# Designing a minibinder against a helix-turn-helix protein

The target is a helix-turn-helix domain-containing protein from Actinomycetota, and the sequence here may be just one domain of it.

Target: MRVHEVARALASETRLTILELLREPSKRLASQREGDLGEAGACVSLIAATVGISQPTATRHLDILRAAGLITTERIGQRTFHRRNEAGIAEAQVILGQV

The binder is an 84-residue miniprotein with three helices.

Starting design: VKRRRRNLAIKAAMKAITRSFRKQYGVRINDDADDDDDDDDDEMARVAIAMIDIVRGGGASARLAFFFLRAFISLLQLFLNDDD

Computed backbone of the complex, before any changes:
């Protein structure tokens, strides 16, 4: 059920923290120019280090967020980047409001 | 700074709702005393699902569960709101 998927994904201090750090992905990766890698998001190693968890644990949380449509993932070169899916987050808020 | 403090308060309130719901609805408290950081995340997710299921069941206890669920959802929506 969609509401269960959304609620499960968002009912986590860790996953909410990840979503917030992804608002500002950019200290190592951001530029405001065209082709800006800061818009691509953050690698799992950065997310794990910032939150203070292992990379496998961070991957598990990111998989949960991605499955719920709250983040998207892009491969650039050899690196995988995660970013907020603002359309998916807006949809999740609509779903939560209908409960 | 203000957003960070607000978000910490929201997360603390969500934890408080989770613990109060567990106490009210008799969800088993910590039998596993290990220092496992994932326990809080797993507990909160399980409680959120339980709140939804009890509300959907419509029984005598659903009204109180609805109060918990609406409080929890309101905090989630506030957390997700981009007001900066």
């Amino acid at each position: 059920m969609r509401v269960h998927e959304v609620a499960r994904a968002l009912a986590s201090e860790t996953r909410l923290t990840i979503l917030e750090l992804l608002r500002e992905p950019s200290k190592r990766l951001a530029s405001q120019r065209e082709g800006d890698l800061g818009e691509a998001g953050a690698c799992v190693s950065l997310i794990a280090a910032t939150v203070g968890i292992s990379q496998p644990t961070a991957t598990r949380h990111l998989d949960i967020l991605r499955a719920a449509g709250l983040i998207t993932t892009e491969r650039i070169g050899q690196r995988t980047f995660h970013r907020r899916n603002e359309a998916g987050i807006a949809e999740a808020q609509v779903i939560l409001g209908q409960v | 700074v203000k957003r960070r403090r607000r978000n910490l308060a929201i997360k603390a309130a969500m934890k408080a709702i989770t613990r109060s719901f567990r106490k009210q609805y008799g969800v088993r408290i910590n039998d596993d005393a290990d220092d496992d950081d994932d326990d809080d995340d797993d507990e909160m997710a399980r409680v959120a699902i339980a709140m939804i299921d009890i509300v959907r069941g419509g029984g005598a206890s659903a009204r109180l569960a609805f109060f918990f669920l609406r409080a929890f959802i309101s905090l989630l929506q506030l957390f997700l709101n981009d007001d900066d």

The site spans the target's first two helices and its C-terminal end. It mixes nonpolar residues (Leu10, Ala11, Leu16, Leu96, Val99) with polar and charged ones (Ser12, Glu13, Thr14, Glu20, Arg23). All structures here are computed, and the binding verdicts are derived from them rather than measured. Each variant is made from, and compared with, the best design so far.

## Lys11Val, Ala60Pro and Phe79Tyr

Is this variant worth pursuing for binding?

Prediction: Yes, it should bind better.

On the binder's third helix, Tyr79 keeps phenylalanine's packing against target Leu16 and Glu20 and adds a hydrogen bond to the Leu16 backbone. Val11, on the first helix, still touches target Glu13 but loses lysine's hydrogen bond to Thr17. Loop position 60 stays off the interface. The tyrosine bond may explain the gain, though the mutations are not tested separately. All three carry forward.

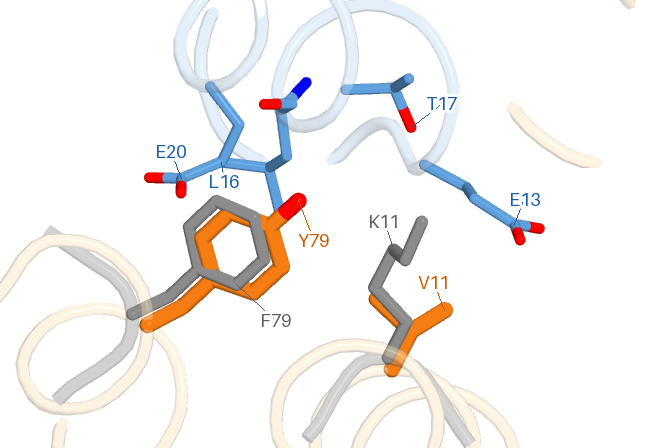
Phe79Tyr and Lys11Val near target Glu13, Leu16, Thr17 and Glu20, with old side chains gray, new ones orange and target residues blue. In every panel, a dashed line is a polar contact in that particular model; some don't hold up in repeat predictions, and the text doesn't count them.

## Ala33Arg and Ala45Ser

Does this pair improve binding, or is it a liability?

Prediction: Neither; it looks neutral.

Ser45, on the binder's second helix, keeps alanine's packing on target Arg8 and adds hydrogen bonds to Arg15 and the Arg8 and Ala11 backbones. Loop position 33 makes no lasting contact either way. The new bonds may merely replace bonds to water. Neither mutation is kept.

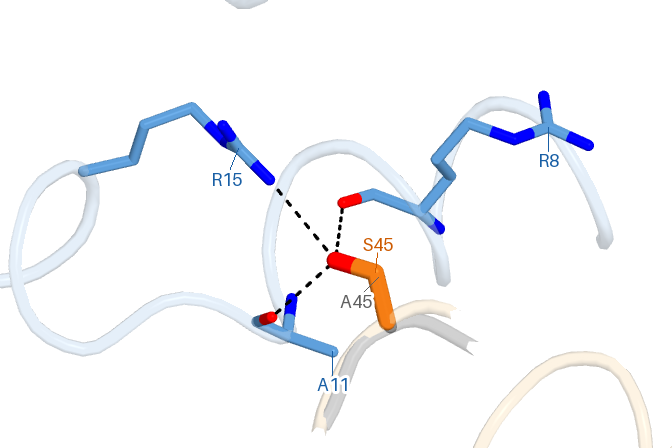
Ala45Ser beside target Arg8, Ala11 and Arg15.

## Asp53Gln and Arg56Phe

Could these mutations weaken the interaction with the target?

Prediction: Yes, they likely weaken it.

Both sit on the binder's second helix. Gln53 loses aspartate's hydrogen bond to target His4, while Phe56 rests against target Val3, which arginine only grazed. The added nonpolar contact may not repay the lost bond, and the pair is dropped.

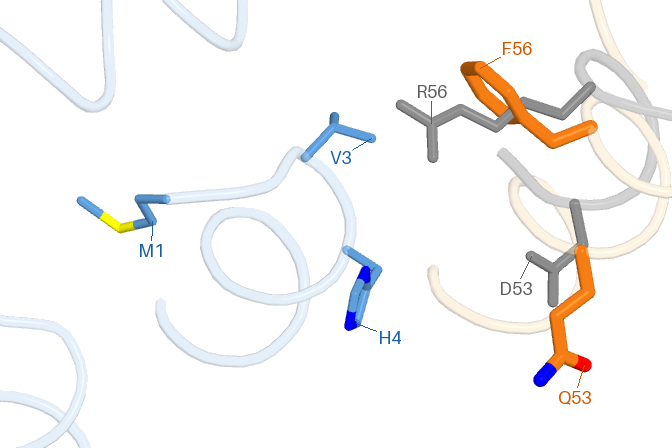
Arg56Phe and Asp53Gln near target Met1, Val3 and His4.

## Asp38Ser, Met44Gln and Ile73Thr

What would you expect from this variant against the target?

Prediction: Expect roughly unchanged binding.

Binder loop residue 38 loses its hydrogen bond to target His61. Gln44, on the second helix, stays against target Ala11 and gains a bond to the Ser12 backbone. Thr73, on the third, still meets target Leu96 and Val99. Gains and losses may cancel; none of these is kept.

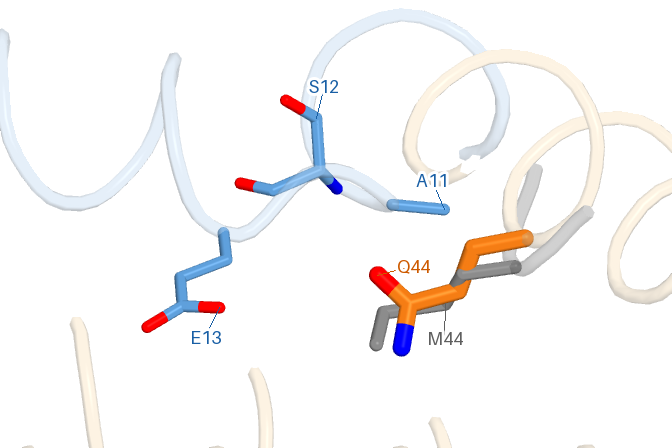
Met44Gln beside target Ala11, Ser12 and Glu13.

## Leu69His and Asp82Pro

Is this pair worth pursuing for binding?

Prediction: Yes, it should bind better.

His69, on the binder's third helix, keeps leucine's contact with target Val99 and adds a hydrogen bond to the Leu96 backbone. In the binder's tail, Pro82 trades a salt bridge with target Arg23 for packing against it. Binder Ile52 and Val55 also gain contact with target Val99, and binder Arg70 bonds to the target's Gly97 backbone. A closer grip on the target's C-terminus may outweigh the few contacts lost. Both mutations carry forward.

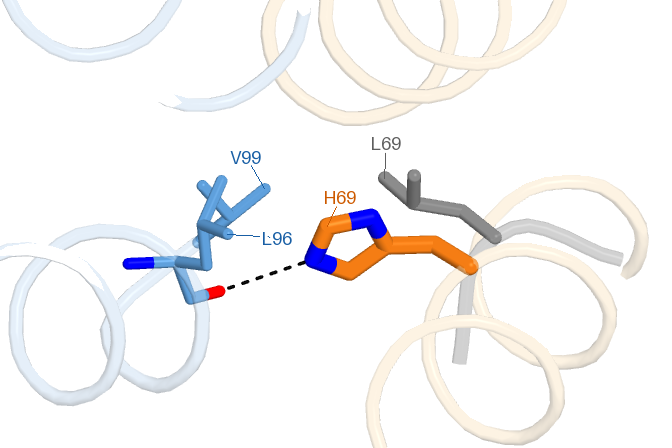
Leu69His beside target Leu96 and Val99.

## Ile49Val, Leu76Tyr and Tyr79Trp

Does this set improve binding, or is it a liability?

Prediction: It is likely a liability.

On the binder's third helix, Tyr76 keeps leucine's contact with target Leu10 but trades Leu16 for Ala11 and Leu96. Trp79 retains tyrosine's contacts, and binder Leu80 loses target Leu10. Val49, on the second helix, touches target Arg8 as well as His4. Two enlarged side chains may crowd the nonpolar patch. The set is discarded.

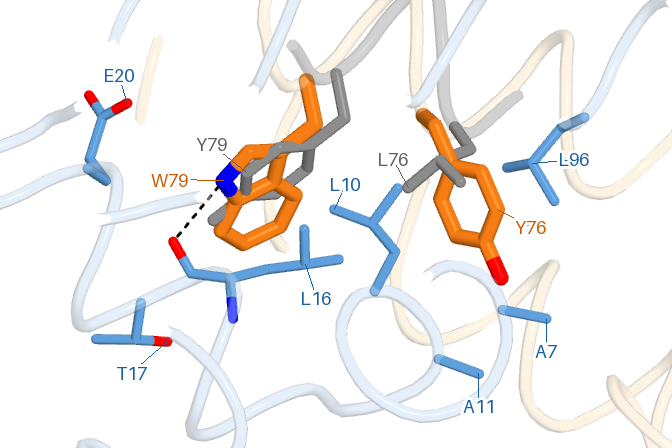
Tyr79Trp and Leu76Tyr near target Leu10, Ala11, Leu16, Glu20 and Leu96.

## Asp41Glu, Ala48Phe and Arg56Tyr

Could these second-helix mutations weaken the interaction?

Prediction: Yes, they probably do.

Binder Glu41 keeps aspartate's hydrogen bonds to target Ser12 and Thr14 but loses the one to the Glu13 backbone. Two marginal positions gain packing: Phe48 against target Ala7, Ala11 and Leu96, and Tyr56 against target Met1 and Val99. The longer acid may fit less well, or the rings may be too bulky. None is kept.

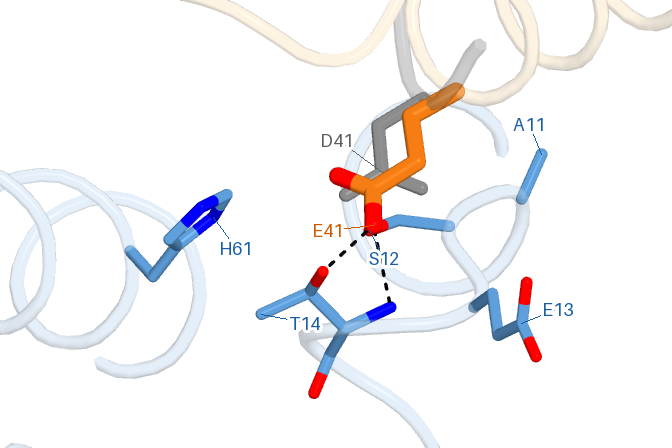
Asp41Glu beside target Ser12, Glu13 and Thr14.

## Ile49Leu, Tyr79Gln and Pro82Leu

What would you expect if these three were applied to the binder?

Prediction: Expect much weaker binding.

Beforehand, binder Ile49 touches target His4, Tyr79 lies on Leu16 and Glu20, and Pro82 meets Arg23. Afterward, the binder cannot be placed reliably, so its new contacts are unknown. Losing the aromatic ring at 79 is one possible cause. The variant is dropped.

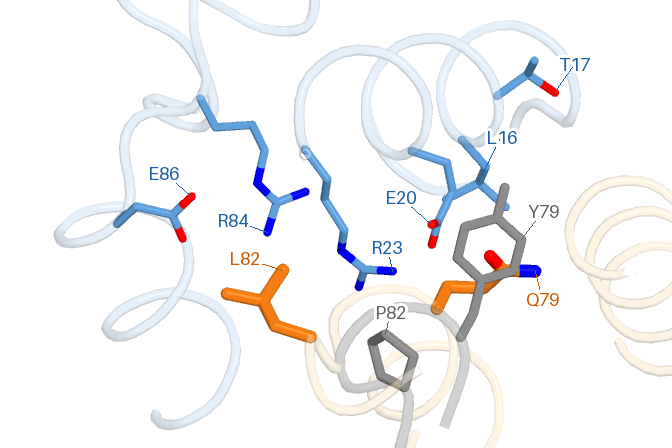
Tyr79Gln and Pro82Leu near target Leu16, Glu20 and Arg23.

## Leu8Ala and Phe66Tyr

Is this variant worth pursuing?

Prediction: Not for binding, which should be about the same.

Leu8, on the binder's first helix, only brushes target Glu13, and alanine makes no lasting contact. On the third helix, either ring at 66 just grazes target Val99. Both positions seem too peripheral to matter much, and neither change is kept.

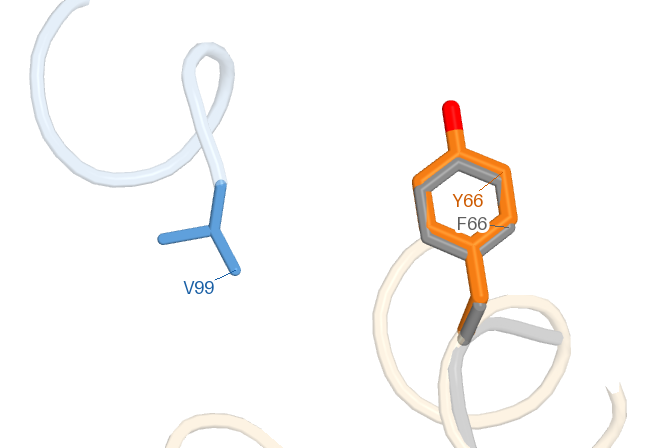
Phe66Tyr near target Val99.

## Leu76Tyr, Tyr79Asn and Leu80Val

Do these third-helix mutations improve binding, or are they a liability?

Prediction: They look like a severe liability.

The original three binder residues together cover target Leu10, Leu16, Glu20 and Gln93. The variant has no trustworthy modelled position on the target. Enlarging one side chain while shrinking two neighbors plausibly spoils the fit to this largely nonpolar patch. The set is discarded.

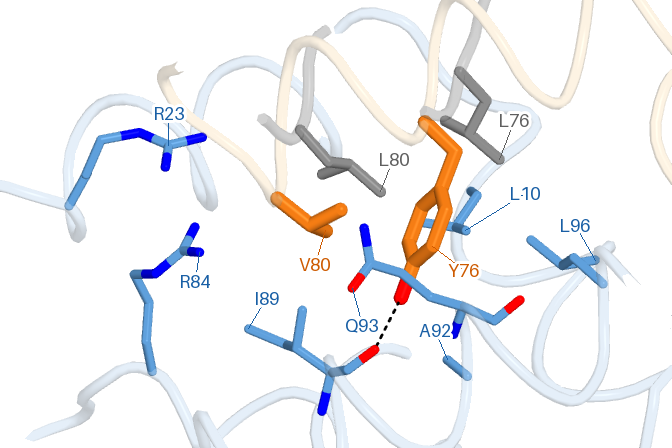
Leu80Val and Leu76Tyr near target Leu10, Gln93 and Leu96.

## Asp39Tyr and Ile52Ser

Could this pair weaken the interaction with the target?

Prediction: Yes, it likely weakens it greatly.

Ile52, on the binder's second helix, spans target Val3 and Val99, whereas serine only skims His4. Binder Ile49 and Asp53 also lose their contacts with target His4. Loop residue 39 goes from no contact to a faint one with target Thr57, so the missing nonpolar bulk at 52 is the likelier cause. Both are dropped.

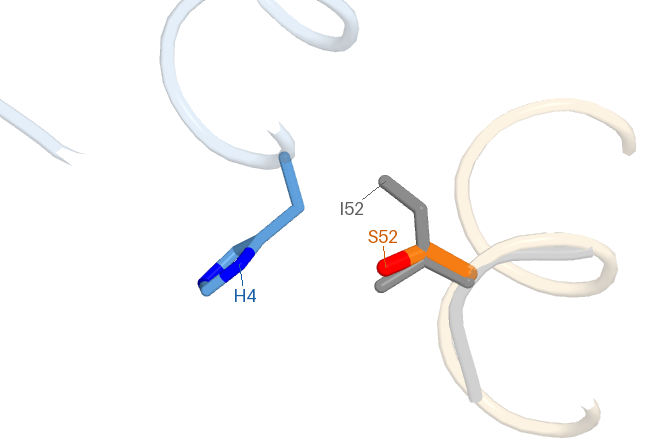
Ile52Ser near target His4, with the old binder laid onto the new pose.

## Asp42Arg and Phe66Arg

What would you expect from these two arginines?

Prediction: Expect binding to stay about the same.

Asp42, on the binder's second helix, hardly reaches target Arg60, and its replacement makes no lasting contact. Binder position 66 still only grazes target Val99. Charge seems to matter little at these fringe positions. Neither mutation is kept.

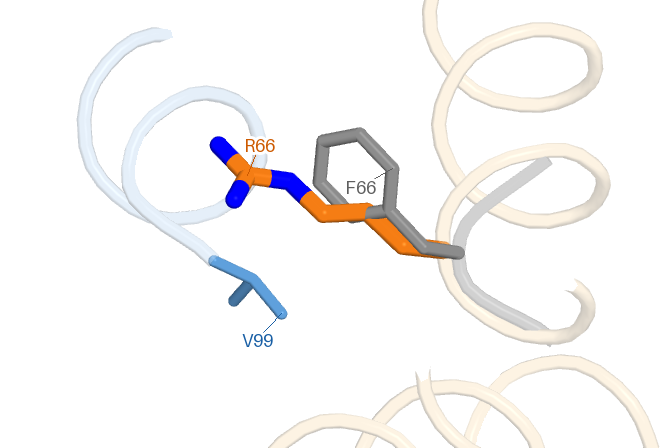
Phe66Arg near target Val99.

## Arg56Leu and Pro82Ala

Is this pair worth pursuing?

Prediction: Not for binding; little change is expected.

Binder Leu56 keeps only arginine's faint contact with target Val99, losing Val3. Binder Ala82 brushes target Arg23, where proline sat against it. This suggests that proline's packing is not essential. The best design so far stands.

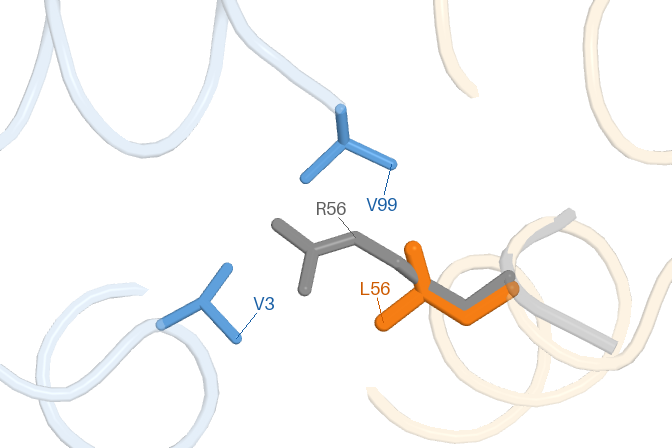
Arg56Leu near target Val3 and Val99.

## Asp41Arg and Ile52Asn

Does this variant improve binding, or is it a liability?

Prediction: It is likely a major liability.

Binder Arg41 loses all of aspartate's hydrogen bonds to target Ser12, Glu13 and Thr14 and lands beside the like-charged Arg60. Binder Asn52 leaves target Val3 and Val99 for His4, and the binder shifts. Aspartate suits the backbone NH groups at the start of a target helix, which arginine cannot cap. Either mutation could explain the drop, and neither is kept.

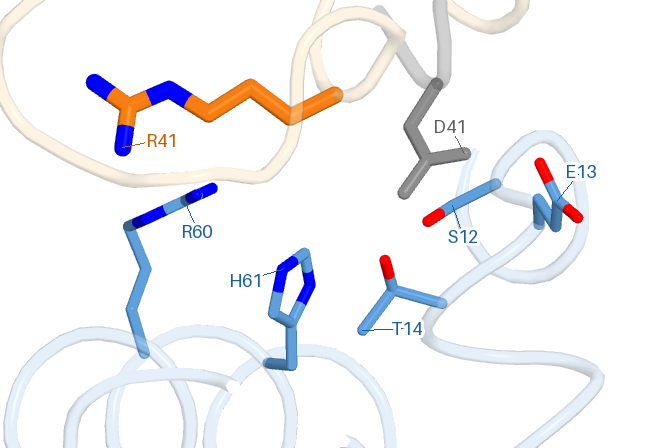
Asp41Arg near target Ser12, Glu13, Thr14 and Arg60.

## Arg56Gln, His69Phe and Leu80Phe

Could these mutations weaken the interaction?

Prediction: Yes, weaker binding is likely.

Binder Phe69 touches target Leu96 and Val99 but cannot make histidine's hydrogen bond to the Leu96 backbone. Phe80 adds target Leu16, Leu19 and Ile89 to leucine's contacts, while binder Pro82 loses target Arg23. Gln56 remains marginal. The lost bond or crowding at 80 may outweigh the extra packing. The set is dropped.

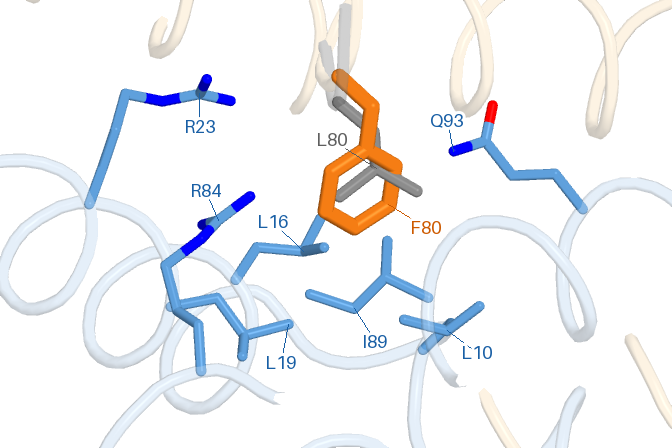
Leu80Phe among target Leu10, Leu16, Leu19, Ile89 and Gln93.

## Ile52Trp, Phe66Val and Tyr79Ala

What would you expect from this variant against the target?

Prediction: Expect far weaker binding.

Binder Ala79 touches target Leu10 and Leu16 but loses tyrosine's hydrogen bond and Glu20 contact. Trp52 still meets target Val3 and Val99, and Val66 loses a faint contact. The binder shifts, breaking its Lys15 salt bridge with target Glu13. Too little bulk at 79, too much at 52, or both may be responsible. None is kept.

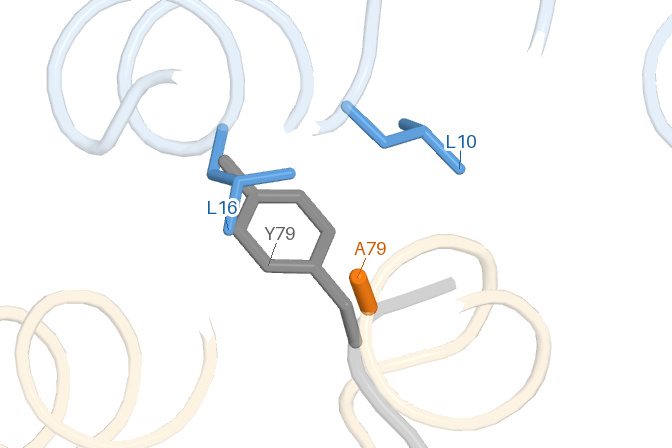
Tyr79Ala near target Leu10 and Leu16, with the old binder laid onto the new pose.

## Lys15His and Leu76Ile

Is this variant worth pursuing?

Prediction: Not for binding, which looks unchanged.

On the binder's first helix, His15 replaces the salt bridge to target Glu13 with a hydrogen bond. Binder Ile76 keeps target Leu10 but loses Leu16. Similar chemistry seems sufficient at both positions, and neither change is kept.

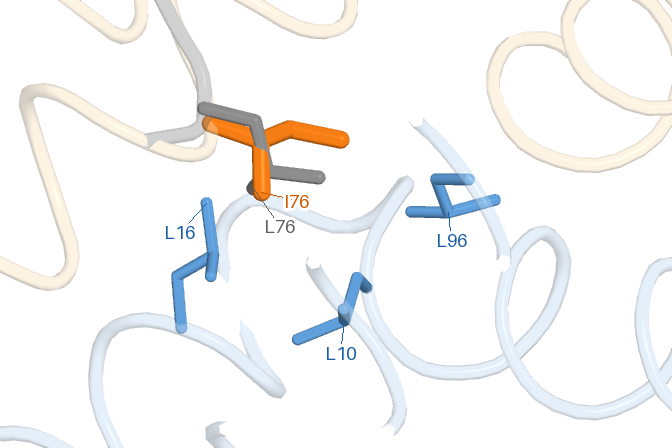
Leu76Ile near target Leu10, Leu16 and Leu96.

## The best design

The best design overall carries Lys11Val, Ala60Pro, Leu69His, Phe79Tyr and Asp82Pro. It is predicted to bind far better than the start, with a confidently modelled interface.

Final design: VKRRRRNLAIVAAMKAITRSFRKQYGVRINDDADDDDDDDDDEMARVAIAMIDIVRGGGPSARLAFFFHRAFISLLQLYLNPDD

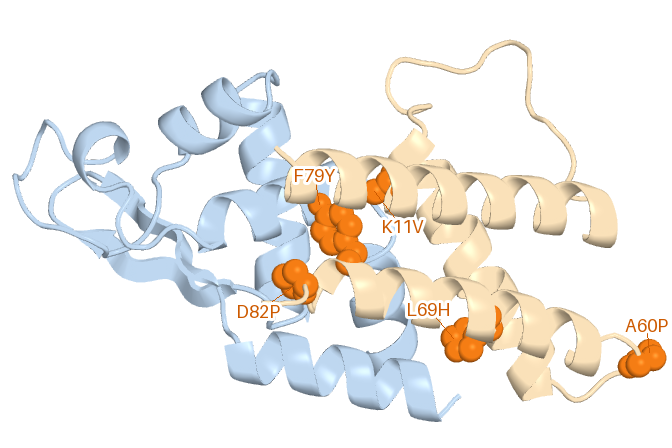
The whole final complex, with the target pale blue, the binder pale orange and side chains that differ from the start as orange spheres.

## What this target wants from a binder

Every variant combines mutations, so lessons about single positions are inferences. The predictions favor a medium nonpolar side chain at binder position 52, with isoleucine spanning target Val3 and Val99. Against the target's Leu10 and Leu16 patch, they favor leucine or isoleucine at 76, leucine at 80 and tyrosine at 79.

They also favor well-placed hydrogen bonds: binder Asp41 to target Ser12 through Thr14, Asp53 to target His4, and His69 and Tyr79 to the target's backbone. Binder positions 8, 42 and 66 appear more forgiving.

The changes to avoid, going by the predictions, are polar or very large residues at 52, non-aromatic residues at 79, and longer or positive side chains at 41. Extra bulk is no shortcut either: every variant with a larger ring at 48, 76 or 80 is predicted to bind worse, even where it gains contacts.